The binder covers a largely helical, hydrophobic surface with charged residues around it. This surface belongs to the target, a bacterial addiction module antidote protein of the HigA family.

Target: MSNKKNLLPMIHPGEILLEEFIRPLDLSLAAVSRATSIPASRLTEITKCRRSITAETALRLARFFGTTPAFWVGLQAEHDLEAAERAVGKKVKKEVTALAR

Starting nanobody: EVQLVESGGGLVQAGGSLRLFCAASGFTYDDYIGSWLRQAPGKRREWVALINPNGNTEYADSVKDRFTISRDNAKNTVSLQMNSLKPEDTAIYFCARVAFSYRGGRTSVKTYWGQGTQVTVSS

A model of the two together, with the target as the first chain:
């Protein structure tokens, strides 16, 4: 199972898909691909954390697993915001002045 | 404490039927995937069937049309009806539930496992 403890790496939604859904259920990527009509290569890239979950993919995963689409979109948004904060957060704070009260 | 307990396993002749039950205690999630998996001696654990929160079901090809997964929310139970059993169905059967939610930017996903029940199909 996922051993995400005390580590500070970002959580990619592909990691959640693989470690919290696919592996505990012992599904193959081929079976998920057939059930969702998501190409198997796309699922591979998502679970390897190389590809984001789009809104359409979120709809397909939600229908198959019985989550809401917002579950997947939210995980992706959280990941993307954290990634952006790490990459440009200091630059944004330096370049953009908060609106006065 | 959440516990999943399987029952209904045993010895049956080929062509026979068994019904497995997975009862949950302390489990209060409304949204979960209920699932059955099995592990035969010397083989990897494999998925058998699932039922998602919407009531949709999926089956491994090897059991399709012979096995039926169902859920009884009032009894907090997920069941597996196994018909036309074959010696190849001999395995330890495990139930699992993947519980999840997403609210206010917070993700919750947790998997619960039963201890397994033996099914033996003799020729």
């Amino acid at each position: 199972m996922s051993n995400k403890k005390n580590l500070l790496p970002m959580i990619h939604p592909g990691e959640i898909l693989l470690e919290e859904f696919i592996r505990p259920l012992d599904l193959s990527l081929a079976a998920v691909s057939r059930a969702t009509s998501i190409p198997a290569s796309r699922l591979t890239e998502i679970t390897k954390c190389r590809r984001s979950i789009t809104a359409e993919t979120a709809l397909r995963l939600a229908r198959f697993f019985g989550t809401t689409p917002a579950f997947w979109v939210g995980l992706q948004a959280e990941h993307d915001l954290e990634a952006a904060e790490r990459a440009v957060g200091k630059k944004v704070k330096k370049e953009v002045t908060a609106l006065a009260r | 404490e959440v516990q999943l307990v399987e029952s209904g396993g045993g010895l049956v002749q080929a062509g026979g039927s068994l019904r497995l039950f997975c009862a949950a205690s302390g489990f209060t999630y409304d949204d979960y995937i209920g699932s059955w998996l099995r592990q035969a001696p010397g083989k990897r654990r494999e998925w058998v069937a699932l039922i998602n929160p919407n009531g949709n079901t999926e089956y491994a090809d090897s059991v399709k049309d012979r096995f039926t997964i169902s859920r009884d929310n009032a009894k907090n139970t997920v069941s597996l009806q196994m018909n036309s059993l074959k010696p190849e169905d001999t395995a330890i059967y495990f139930c699992a539930r993947v519980a999840f939610s997403y609210r206010g930017g917070r993700t919750s996903v947790k998997t619960y496992w039963g201890q397994g029940t033996q099914v033996t199909v003799s020729s």

All structures and changes in binding here come from computation, not measurement. Numbering runs sequentially along each chain, without an antibody scheme. Each mutant is built on the template, the best design so far.

Problem: In the binder's CDR2, N56 grazes target R63 and E58 rests on target F64. Which way, if any, do N56->D and E58->Y move binding?

Solution: Upward, by prediction, and both edits enter the template. D56 still only grazes R63, while Y58 lies against F64. An acid near arginine and a ring beside phenylalanine are both plausible gains, which this mutant cannot separate.

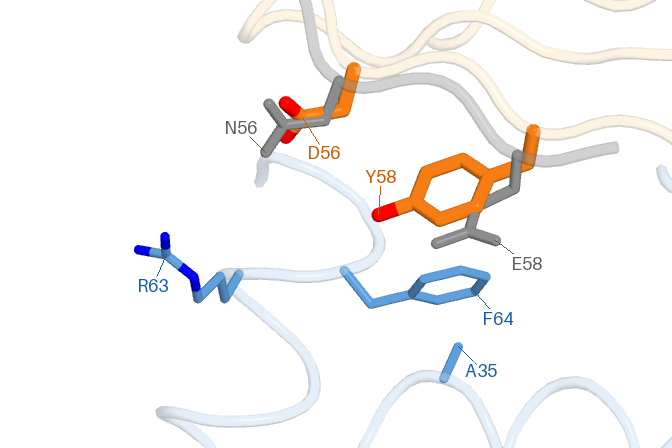
N56->D and E58->Y near target A35, R63 and F64, with old side chains gray, new ones orange and target residues blue. These views use one predicted model apiece and draw its polar contacts as dashes; only those that persist from model to model count as bonds in the text.

Problem: Binder D31, in CDR1, makes no lasting target contact. Does D31->N compromise binding?

Solution: No, predicted binding improves, and the edit is kept. N31 has no stable contact either, and binder F100 loses touch with target F71. The contacts do not explain the gain.

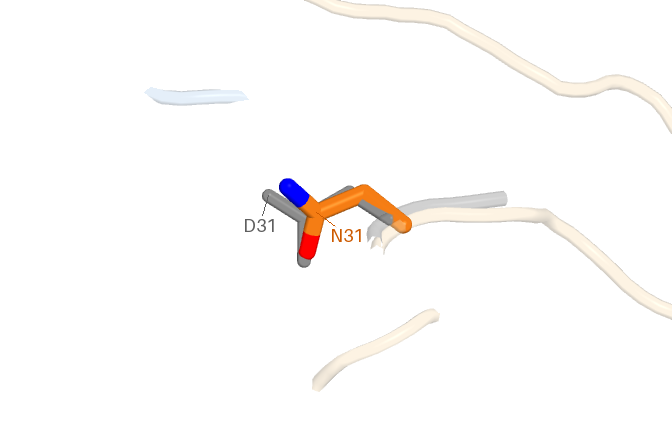
D31->N, with no target residue near enough to draw.

Problem: Binder D56 now forms a salt bridge with target R63, and F100 in CDR3 lies against target F21, G66 and T67. For D56->G with F100->D, what is the direction of any change?

Solution: Steeply downward in predicted binding, so the template stands. No reliable pose emerges. Losing the bridge or putting charge into a hydrophobic contact could each be responsible.

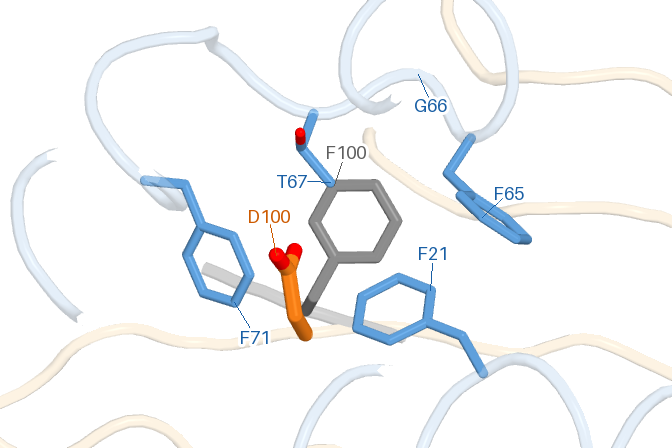
F100->D beside target F21, F65, G66, T67 and F71.

Problem: Which way, if any, does binding move when D56->Y replaces the acid paired with target R63?

Solution: Downward in the model, so D56 stays. Tyrosine leans on R63 and hydrogen-bonds to it, which probably falls short of pairing opposite charges.

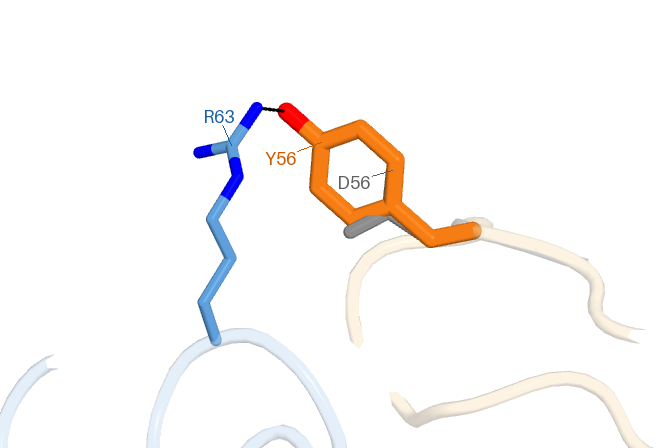
D56->Y beside target R63.

Problem: Binder S35, in CDR1, just brushes target L25. Does S35->K compromise binding?

Solution: Yes, severely by prediction, and the edit is dropped. The binder cannot be placed with confidence. A long, charged side chain likely fits poorly beside this leucine.

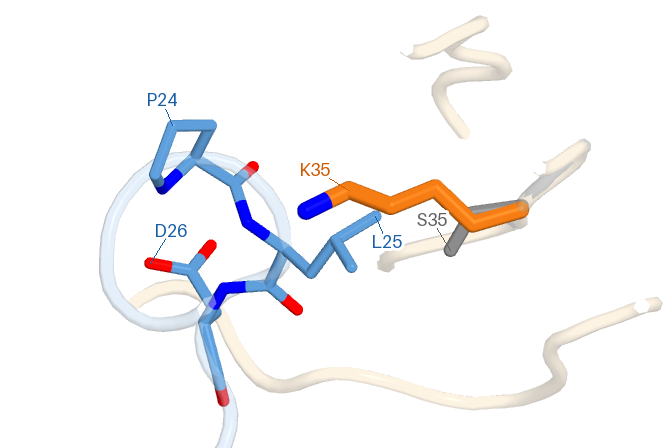
S35->K, overlaid on the template's pose, near target P24, L25 and D26.

Problem: Binder V109, in CDR3, sits against target E20, F21 and F71. For V109->R, what is the direction of any change?

Solution: Downward: computed binding deteriorates greatly, and V109 stays. There is no dependable pose. Although E20 offers an opposite charge, the two phenylalanines probably favor a compact, nonpolar neighbor.

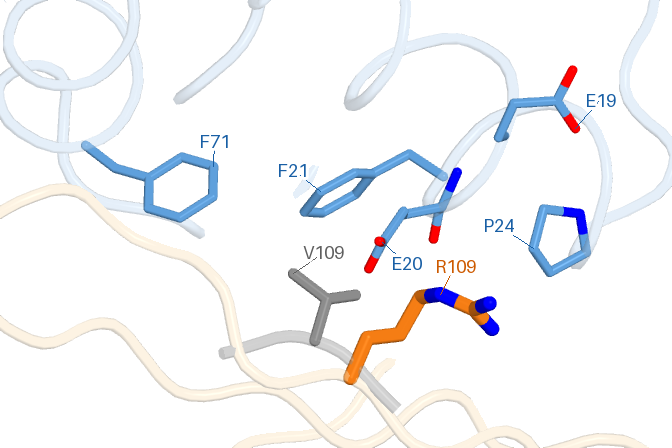
V109->R among target E19, E20, F21, P24 and F71.

Problem: Binder Y58 contacts target A35 and F64, while binder F100 contacts target F21, G66 and T67. Where do Y58->I and F100->L take binding?

Solution: Far downward in the prediction, and neither is kept. The model finds no convincing arrangement. Both positions remain hydrophobic, suggesting that ring shape or size matters in at least one.

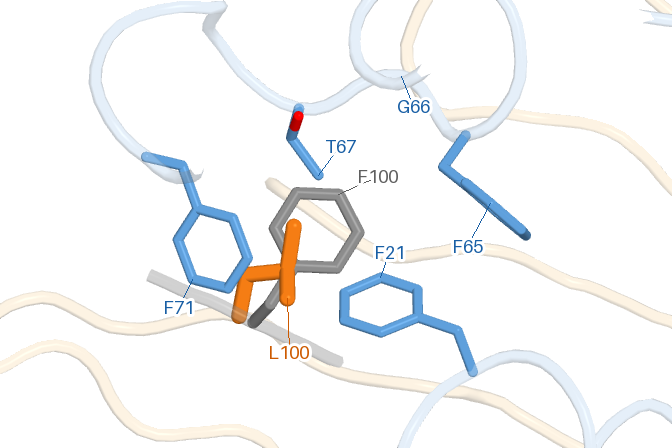
F100->L beside target F21, F65, G66, T67 and F71.

Problem: Y58->E restores the binder's original glutamate where tyrosine meets target A35 and F64. Does it compromise binding?

Solution: Yes, modelled binding weakens, so Y58 stays. Glutamate keeps F64 but misses A35. Binder L37 and L50 lose target L25 and L27, respectively, though binder F100 regains target F71. This reversal isolates a benefit of tyrosine, probably its broader packing surface.

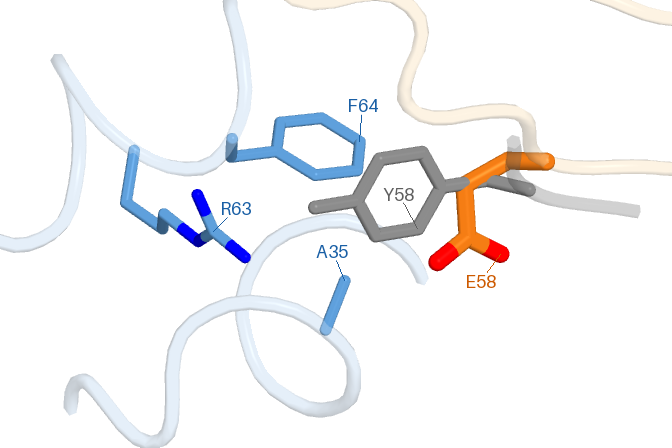
Y58->E near target A35, R63 and F64.

Problem: Binder V98, in CDR3, nestles against target F21 and L25. For V98->S, what is the direction of any change?

Solution: Sharply downward in expected binding, and the template is unchanged. No trustworthy pose results. Serine is likely too small and polar for this hydrophobic pair.

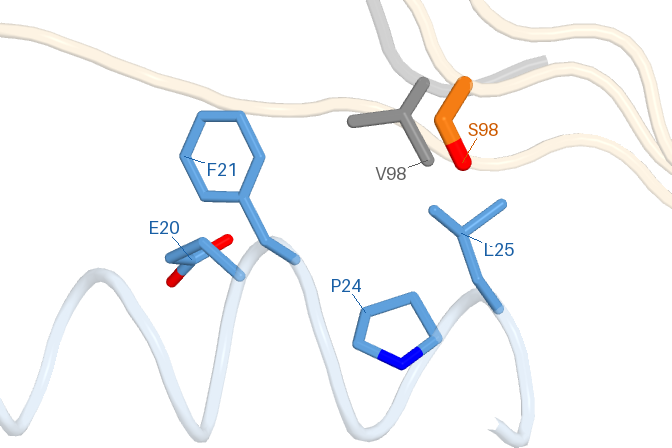
V98->S near target E20, F21, P24 and L25.

Problem: Binder T111, in CDR3, rests on target P24. Which way, if any, does T111->Y move binding?

Solution: Far downward, as computed, so T111 stays. The binder's placement becomes uncertain. There may be no room for a large ring beside the proline.

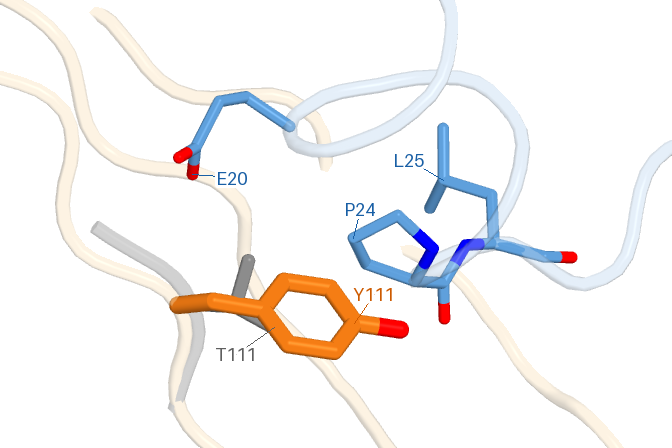
T111->Y, overlaid on the template's pose, near target E20, P24 and L25.

Problem: Binder N52, in CDR2, hydrogen-bonds to the backbone of target R63 and F64 and touches target F65 and G66. Does N52->V compromise binding?

Solution: Yes, predicted binding falls, and N52 is retained. The binder adopts a different pose, with V52 only skimming target L75. Valine's side chain cannot make those hydrogen bonds, which probably help set the orientation.

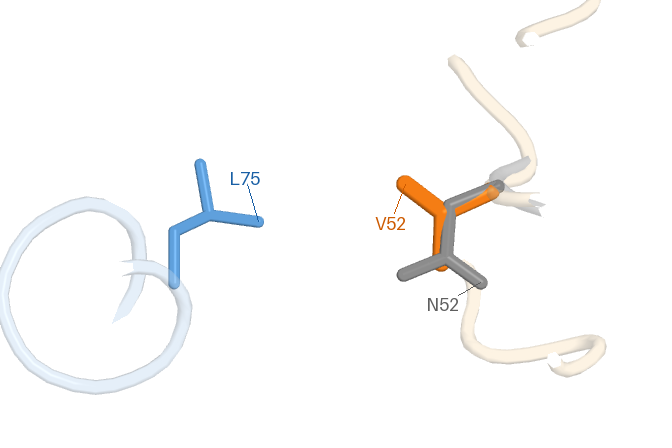
N52->V near target L75, with the template overlaid on the mutant's pose.

Problem: For S35->I, at the binder serine that brushes target L25, what is the direction of any change?

Solution: Downward: modelled binding deteriorates greatly, and S35 stays. No pose is reliable. Since hydrophobic isoleucine and charged lysine both fare badly, limited space is the likelier shared cause.

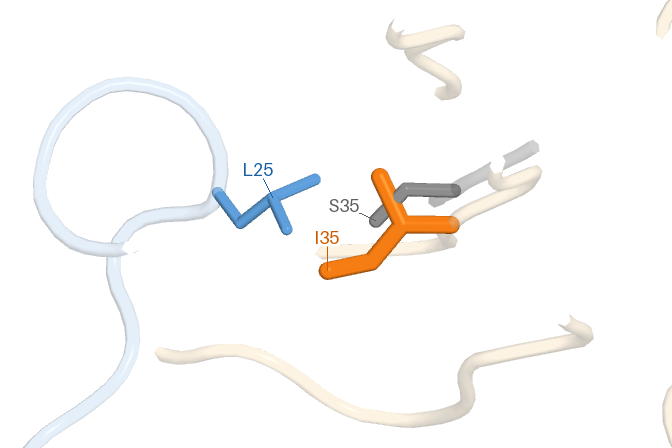
S35->I beside target L25.

Problem: Binder I33, in CDR1, meets target F21, L25 and F65, while Y102 in CDR3 meets target A70 and F71. Where do I33->Y and Y102->F take binding?

Solution: Steeply downward by prediction, and both are discarded. The complex has no well-supported pose. Crowding at position 33 seems plausible, but the lost hydroxyl at 102 cannot be ruled out.

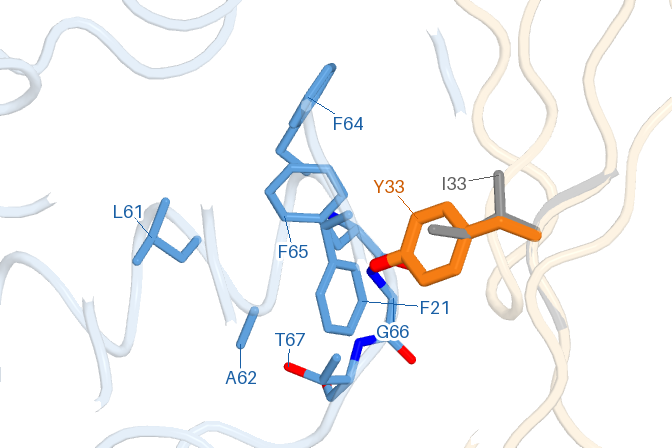
I33->Y, overlaid on the template's pose, near target residues including F21, F64 and F65.

Problem: Binder T107, in CDR3, lies against target F71 and L75. Does T107->P compromise binding?

Solution: No, it is a predicted improvement and joins the template. Proline keeps both contacts. Binder R45 adds packing against target D26, while binder Y102 loses target A70. The nonpolar ring may suit its neighbors or stiffen the loop.

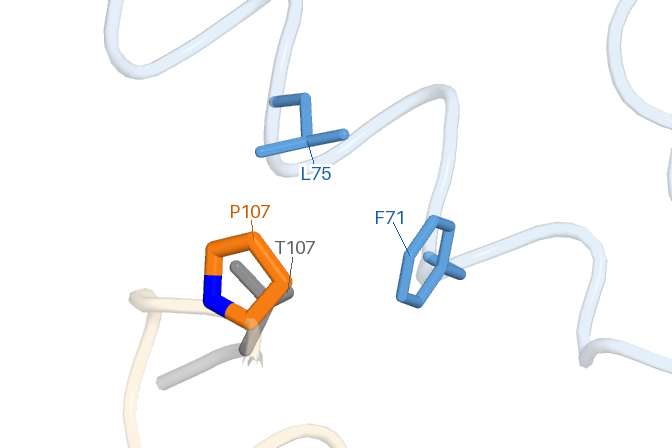
T107->P beside target F71 and L75.

Problem: For V98->I, which enlarges the binder side chain against target F21 and L25, what is the direction of any change?

Solution: Downward in computed binding, so V98 stays. Isoleucine keeps both partners, but binder L50 and T111 lose target L27 and P24, respectively. The added bulk may nudge the surfaces apart.

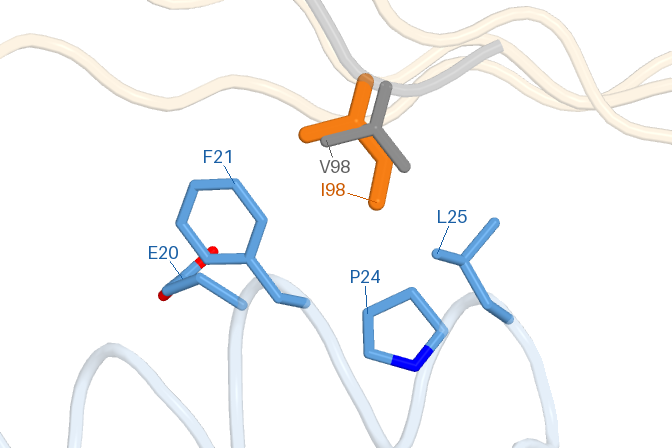
V98->I near target E20, F21, P24 and L25.

Problem: Binder D56 holds its salt bridge to target R63. Which way, if any, does D56->F move binding?

Solution: Far downward in the model, and the edit is dropped. Phenylalanine merely lies against R63. Aspartate, tyrosine and phenylalanine rank in that order, consistent with a salt bridge outdoing a hydrogen bond, and both outdoing packing alone.

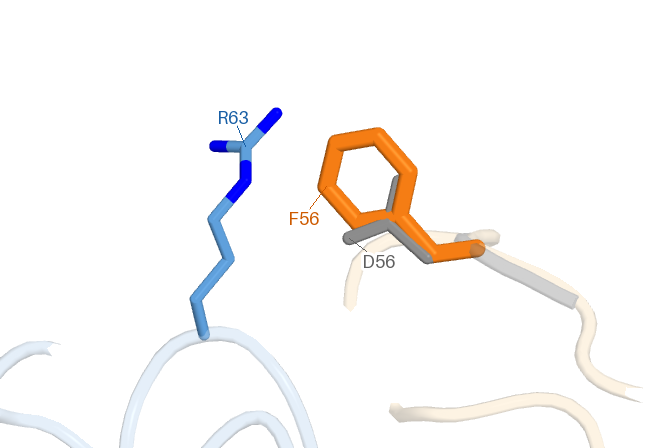
D56->F beside target R63.

The best design overall carries D31->N, N56->D, E58->Y and T107->P. Its predicted binding is far better than that of the starting nanobody, and its interface is modelled with moderate confidence.

Final nanobody: EVQLVESGGGLVQAGGSLRLFCAASGFTYDNYIGSWLRQAPGKRREWVALINPNGDTYYADSVKDRFTISRDNAKNTVSLQMNSLKPEDTAIYFCARVAFSYRGGRPSVKTYWGQGTQVTVSS

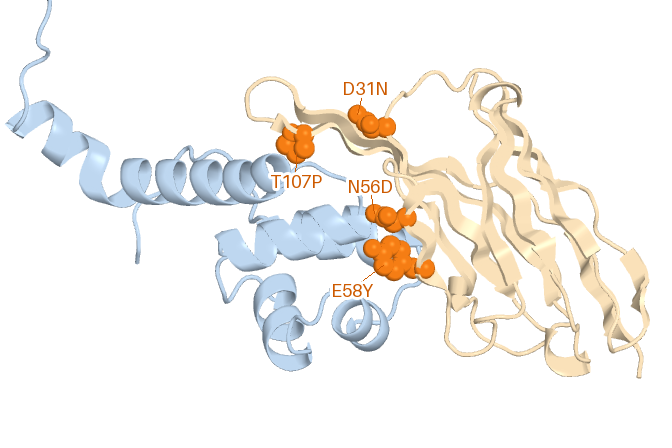
The whole final complex, with the target pale blue, the binder pale orange and side chains that differ from the start as orange spheres.

The predictions favor a binder that closely covers target F21, L25, F65 and F71 with hydrophobic side chains, here I33, V98, F100, P107 and V109. Fit appears to matter as much as chemistry, since valine at binder position 98 outdoes both serine and isoleucine. In CDR2, they favor N52 for hydrogen bonds to the target backbone, an acid at 56 facing target R63, and tyrosine at 58 across target A35 and F64. They also prefer N31, for reasons the contacts leave open. Framework salt bridges from binder R45 to target D26 and from binder D61 to target R34 appear in the model, but no edit tests them.

The predictions argue against extra bulk at binder positions 35, 98 and 111, arginine at 109, and aromatic replacements for D56. Enlarging I33 or replacing the F100 ring also looks risky, though that evidence comes only from paired edits.